The target was a ribbon-helix-helix protein of the CopG family from Actinomycetota.

Target sequence: MAGSKQFSVRVATPVFAALERRAREAGESRTALVERYIDEGLRLDAHPRIWFREAGAARRPAILGTRLDVWQVIETIRQNNNSVVEAAEYLEVPLGHVEACVGYYVEYKDEIDEWTAREQEAAEQAETAWRRSHELFA

Starting nanobody, numbered sequentially along the chain: EVQLVESGGGLVQTGGSLRLSCTASGSMIILNYLGWYRQVPGTQYELVAGITLVLRKFYEDSVKGRFTISRDNAKNTLYLQMNSLKPEDTGMYYCAGYDKWDNEYSWGQGTQVTVSS

A model of the two together, with the target as the first chain:
Amino acid sequence: MAGSKQFSVRVATPVFAALERRAREAGESRTALVERYIDEGLRLDAHPRIWFREAGAARRPAILGTRLDVWQVIETIRQNNNSVVEAAEYLEVPLGHVEACVGYYVEYKDEIDEWTAREQEAAEQAETAWRRSHELFA
Amino acid sequence: EVQLVESGGGLVQTGGSLRLSCTASGSMIILNYLGWYRQVPGTQYELVAGITLVLRKFYEDSVKGRFTISRDNAKNTLYLQMNSLKPEDTGMYYCAGYDKWDNEYSWGQGTQVTVSS
Repeated sequence: MAGSKQFSVRVATPVFAALERRAREAGESRTALVERYIDEGLRLDAHPRIWFREAGAARRPAILGTRLDVWQVIETIRQNNNSVVEAAEYLEVPLGHVEACVGYYVEYKDEIDEWTAREQEAAEQAETAWRRSHELFA
Repeated sequence: EVQLVESGGGLVQTGGSLRLSCTASGSMIILNYLGWYRQVPGTQYELVAGITLVLRKFYEDSVKGRFTISRDNAKNTLYLQMNSLKPEDTGMYYCAGYDKWDNEYSWGQGTQVTVSS
């Protein structure tokens, strides 16, 4: 059953001011931002090769230092005979990077599968618009 | 900005085969979407085949089973294998790519494919 726990912390005044500024800039409540920072911080501790990048409207798990999202790596494994080695070769990244994505996926499977579905639907919609755009050759 | 250069077009008889190549000036991994388009003069461009970074492939209905799209990231090259060619496949074929991160499109100058009766 889902639940929540409340606790209190004391933070230095400059840290609180920075938190308020970030919340305003992001259009989030202070509470939502703190929850996200705690969740992401704990995930980074457990999965140090993964980070959370902003791309468009969302924060997405990706391989640190690359343009590769976890969902892309997982789908690439599926498209390469379920082979981590073949996926690493195709993406031109170290095997350890692909393995890190698998480790993250095992823990956050539903979230990554949702990313996969959303991105594939968005790609199909963008491709349809691309097919009909005369401005691609203007 | 990635530049794309097509090659492999030519004149071929009905039932023949051609393989088009498209070489990118930079790493092809940054191109989330790649595709081949064709145009008969005086008509709109149509997508012939597309392929994503994660190897999902799309084909126009009239070419399914005859054309195969593939990409080779190590060579920065996109391919279109065209088999069982028909006169209706005649047109100028363009390679195009989309970099979703920078929201940038790239297009080649085209290669002519002519299929004779």

All structures and binding changes described here were predicted by computation rather than observed in experiments.

## Trial 1: L53V

Modeling suggested that, upon L53V, the binder lost much of its affinity for the target. In the parent, Leu53 of CDR2 lay against target Leu91 and made a backbone hydrogen bond to target Tyr90. The valine variant could not be placed reliably on the target. Valine is shorter and branches nearer the backbone, so it may have fitted this hydrophobic site poorly.

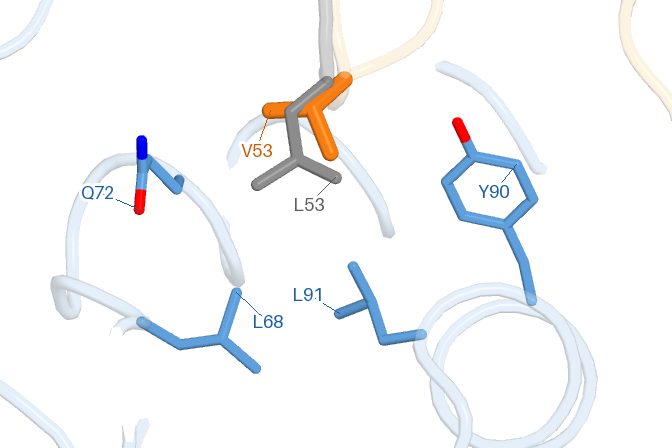
L53V is shown with target Leu68, Gln72, Tyr90 and Leu91, with the old side chain gray, the new one orange and the target's residues blue. These views use one predicted model apiece and draw its polar contacts as dashes; the text counts only contacts that most of the models share.

## Trial 2: N32D and F58R

Introducing N32D and F58R increased the binder's predicted affinity. In CDR1, Asn32 had only grazed target Gln72, whereas Asp32 hydrogen-bonded to it. In CDR2, Phe58 had rested on target Glu124 and Glu127, and Arg58 formed a salt bridge with Glu127. Elsewhere, binder Tyr45 gained a hydrogen bond to target His134, while binder Ala74 lost one to target Glu92.

A cation plausibly suited the acidic helix better than an aromatic ring, although neither replacement was tested alone. This design became the parent.

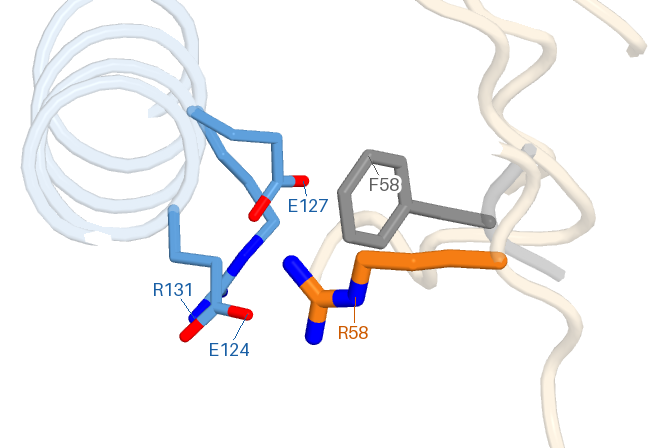
F58R is shown with target Glu124, Glu127 and Arg131.

## Trial 3: K100R

With the binder carrying K100R, the complex was predicted to be about as stable as before. Lys100 in CDR3 formed a salt bridge with target Glu119 but also lay near the positive target Arg60. Arginine preserved both the attraction and the likely repulsion, which may explain why little changed. The parent kept its lysine.

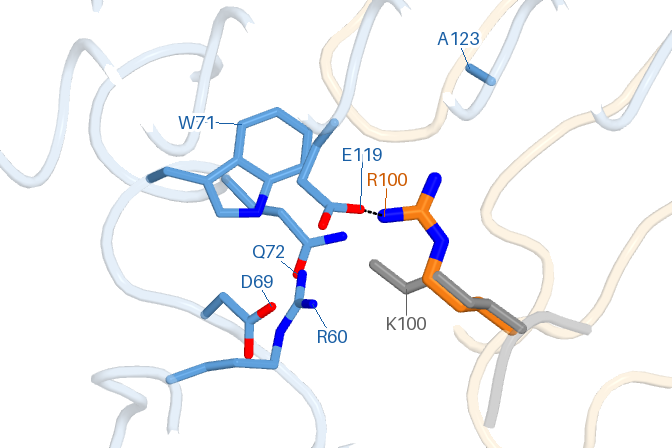
K100R is shown with nearby target residues, including Arg60 and Glu119.

## Trial 4: L53Y

With L53Y installed, the design was predicted to be a far inferior binder. Tyr53 kept leucine's contacts with target Tyr90 and Leu91, but CDR1 suffered: binder Ile29 left target Leu91, Ile30 left target Arg67, and Asp32 lost its hydrogen bond to target Gln72. The larger ring may have disturbed the seating of that loop. Together with the valine result, this suggested a site closely matched to leucine, which was retained.

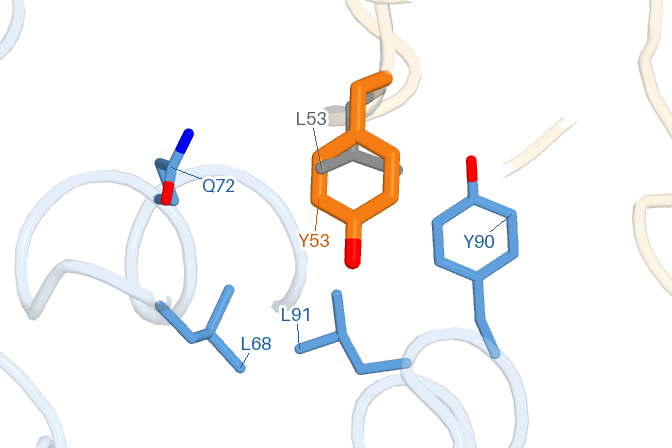
L53Y is shown with target Leu68, Gln72, Tyr90 and Leu91.

## Trial 5: D32L

D32L was evaluated for its effect on binding, and the prediction was strongly unfavorable. The parent's Asp32 hydrogen-bonded to target Gln72, which a leucine side chain cannot do, and the variant had no dependable binding mode. Since both asparagine and aspartate had supported a complex, the position appeared to need a small polar residue. Asp32 stayed.

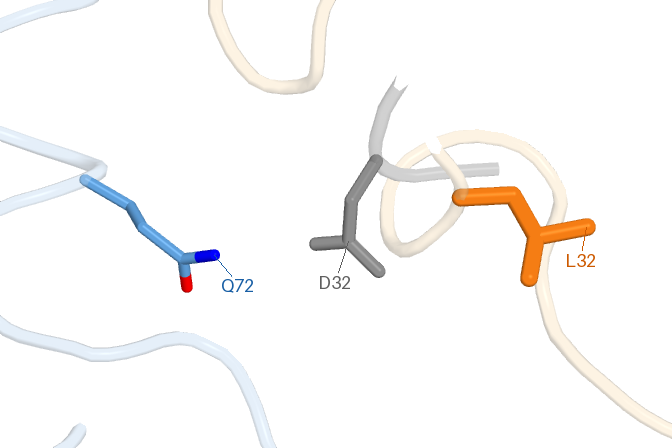
D32L is shown with target Gln72.

## Trial 6: L55W and Y105M

Modeling suggested that, upon L55W and Y105M, the binder lost a great deal of affinity. Trp55 in CDR2 touched target Gln79 and Tyr90, as leucine had, and Met105 in CDR3 took over tyrosine's contact with target Trp130. Binder Tyr45 and Trp107 lost their hydrogen bonds to target His134, while Ile29 and Ala74 gained contacts with target Glu92. These mixed shifts did not clearly explain the loss or identify the replacement responsible. Both were discarded.

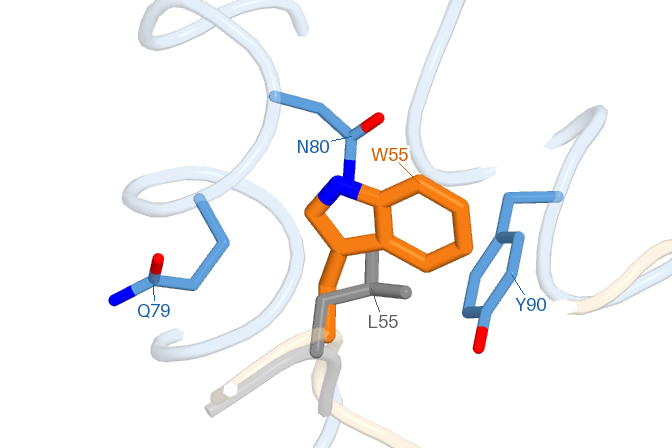
L55W is shown with target Gln79, Asn80 and Tyr90.

## Trial 7: I30L

Introducing I30L left the predicted affinity essentially unchanged. Either isomer at this CDR1 position lay against target Arg67, suggesting that the contact was insensitive to branching. A new backbone hydrogen bond from binder Gly97 to target Trp130 brought no evident benefit, and the parent was kept.

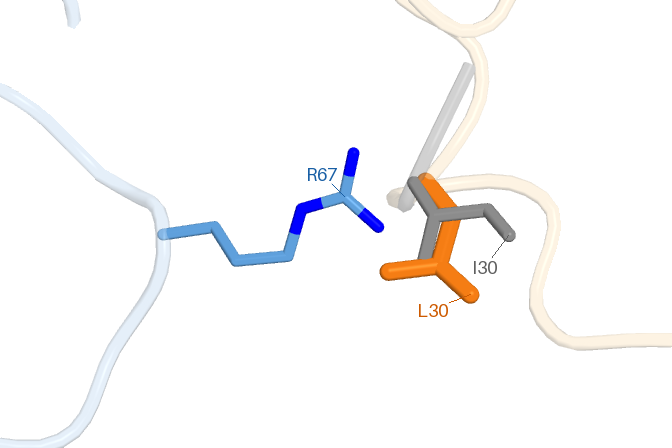
I30L is shown with target Arg67.

## Trial 8: L55Q

Once the binder acquired L55Q, the modeled complex was about as stable as before. Gln55 remained against target Tyr90 but exchanged leucine's contact with target Gln79 for a hydrogen bond to target Asn80. The gain may have offset the loss at a site offering both aromatic and polar partners. Leu55 was retained.

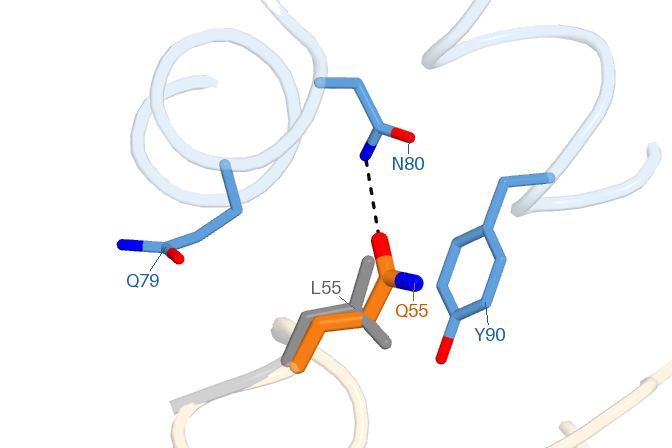
L55Q is shown with target Gln79, Asn80 and Tyr90.

## Trial 9: I30T and Y33V

With I30T and Y33V installed, the design was predicted to be a roughly equivalent binder. Thr30 maintained the contact with target Arg67. Tyr33 in CDR1 had leaned on target Glu127 and Trp130, whereas the smaller Val33 touched Ala123 and Glu127. The ring's contact with Trp130 therefore seemed dispensable, though the two replacements could have compensated for each other. Neither was adopted.

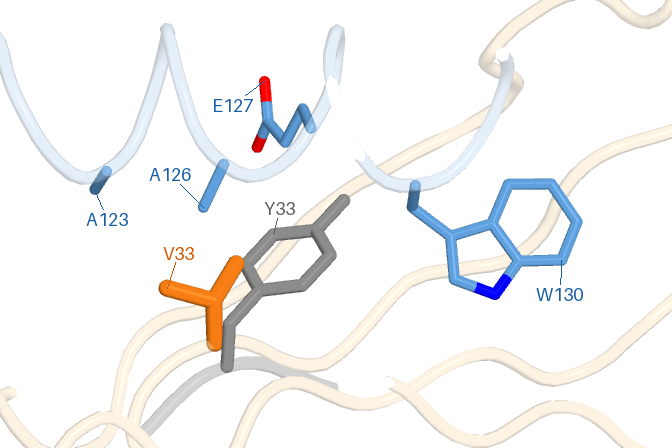
Y33V is shown with target Ala123, Ala126, Glu127 and Trp130.

## Trial 10: T52L and R56L

T52L and R56L were evaluated together, and the predicted effect on binding was strongly unfavorable. In the parent's CDR2, Thr52 only brushed target Tyr90, while Arg56 formed a salt bridge with target Glu75. No credible complex emerged for the variant. Leu56 may have left that carboxylate without a polar partner, or Leu52 may have distorted the loop beside Leu53. The parent was unchanged.

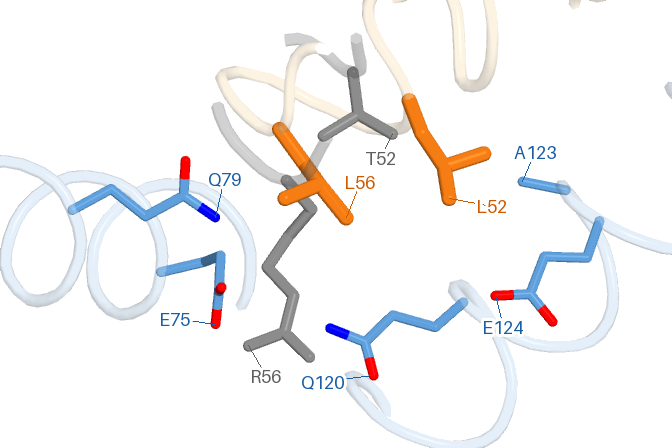
R56L and T52L are shown with target residues including Glu75, Gln79 and Gln120.

## Trial 11: Y33S, R56H and W101Y

Modeling suggested that, upon Y33S, R56H and W101Y, the binder gained affinity. Ser33 gave up tyrosine's contacts with target Glu127 and Trp130 and made no lasting ones of its own. His56 traded the salt bridge for hydrogen bonds to target Glu75 and Gln120, fitting against both and against Gln79. In CDR3, Tyr101 lay on target Arg53 and Arg67, as tryptophan had.

Histidine can both donate and accept hydrogen bonds, which plausibly suited this cluster of acid and amide groups, but its contribution was not isolated. All three replacements entered the new parent.

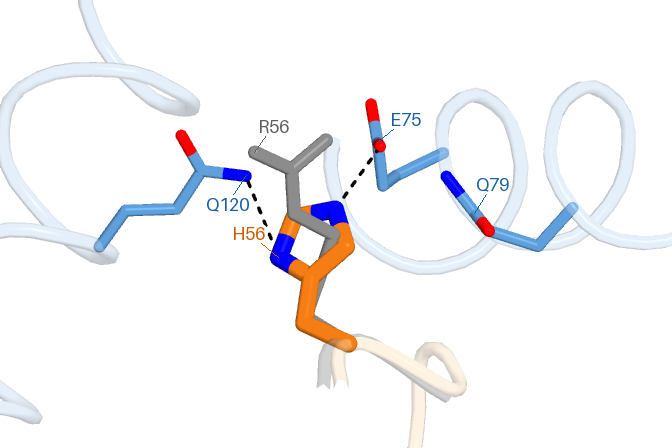
R56H is shown with target Glu75, Gln79 and Gln120.

## Trial 12: L53P, G97N and K100R

Introducing L53P, G97N and K100R sharply decreased the predicted affinity. The parent's Leu53 engaged target Tyr90 and Leu91, Gly97 in CDR3 skimmed target Trp130, and Lys100 paired with target Glu119. The variant's position on the target was uncertain. K100R alone had been neutral in an earlier parent, so suspicion fell on proline, which constrains the backbone and lacks an amide hydrogen, or on the added bulk of Asn97. None was carried forward.

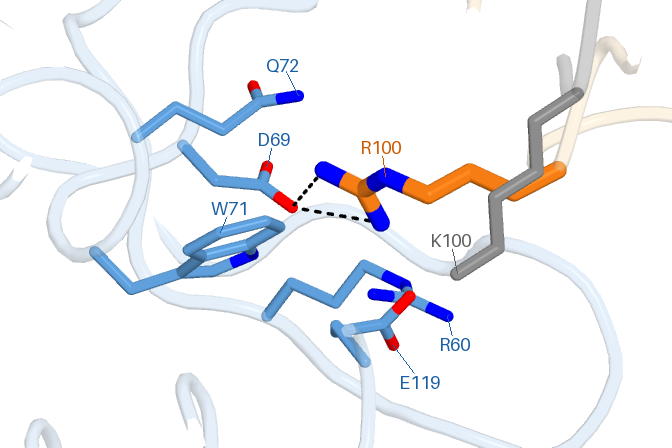
K100R is shown with surrounding target residues, including Arg60 and Glu119.

## Trial 13: Y105S

With the binder carrying Y105S, the complex was predicted to be more stable. Ser105 still touched target Trp130 despite lacking tyrosine's ring. Nearby, binder Trp107 gained contact with target Arg131 and lost its hydrogen bond to target His134. A smaller side chain may have let this region settle more comfortably against the helix, although the contacts alone did not establish why. This design became the parent.

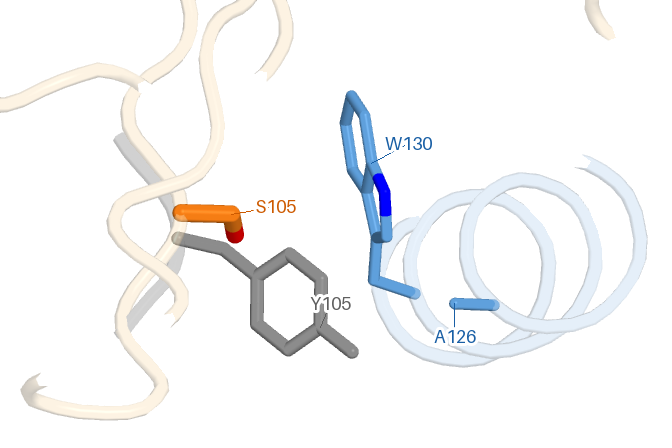
Y105S is shown with target Ala126 and Trp130.

## Trial 14: S33V and T52V

With S33V and T52V installed, the design was predicted to be a much poorer binder. Ser33 and Thr52 had made only glancing contact with target Trp130 and Tyr90, respectively, which did little to explain why the variant lacked a reliable bound structure. Val33 had been tolerated in an earlier parent, so the threonine hydroxyl may have mattered, perhaps in shaping CDR2. Position 52 was never changed alone, however. The parent was retained.

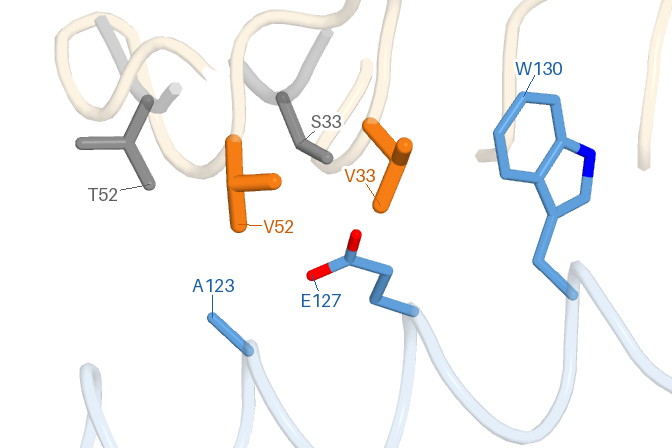
S33V and T52V are shown with target Ala123, Glu127 and Trp130.

## Trial 15: L53Y, R58M and Y98S

L53Y, R58M and Y98S were evaluated together, and the binding prediction was strongly unfavorable. No trustworthy complex was obtained. Methionine could not reproduce the salt bridges from Arg58 to target Glu124 and Glu127, and serine removed the Tyr98 ring that had lain on target Trp130 from CDR3. L53Y alone had already caused a large predicted loss, so the cost of the other two remained unknown. All were discarded.

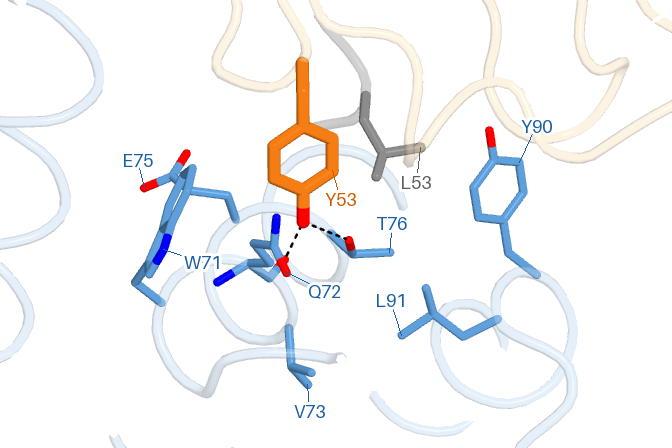
L53Y is shown with target residues including Gln72, Tyr90 and Leu91.

## What the target asked of a binder

The best design came from trial 13 and carried N32D, Y33S, R56H, F58R, W101Y and Y105S. It was predicted to bind far better than the starting nanobody, with a confidently modeled interface.

Final sequence: EVQLVESGGGLVQTGGSLRLSCTASGSMIILDSLGWYRQVPGTQYELVAGITLVLHKRYEDSVKGRFTISRDNAKNTLYLQMNSLKPEDTGMYYCAGYDKYDNESSWGQGTQVTVSS

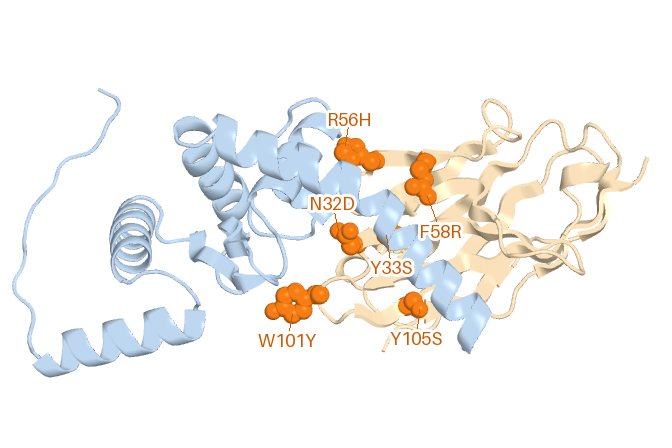
The final complex is shown with the target pale blue, the binder pale orange and the side chains that differ from the start as orange spheres.

The predictions favored leucine at binder position 53 against target Tyr90 and Leu91, with framework Arg71 and Asn73 also hydrogen-bonding to Tyr90. They favored designs that met the target's polar groups with polar side chains: Asp32 at Gln72, His56 at Glu75 and Gln120, and Arg58 at Glu124 and Glu127.

Target Trp130 was covered by binder Tyr37, Ala96, Tyr98, Ser105 and Trp107, with serine preferred to tyrosine at 105 and no ring needed at 33. Target Arg67 was met by the binder's acidic Asp99 and aromatic Tyr101. Binder positions 30, 55 and 100 tolerated modest changes.

The predictions argued most clearly against replacing Leu53 or putting leucine at position 32. Less certainly, because the replacements came in groups, they discouraged hydrophobic residues at 52, 56 and 58, and tryptophan at 55 combined with methionine at 105.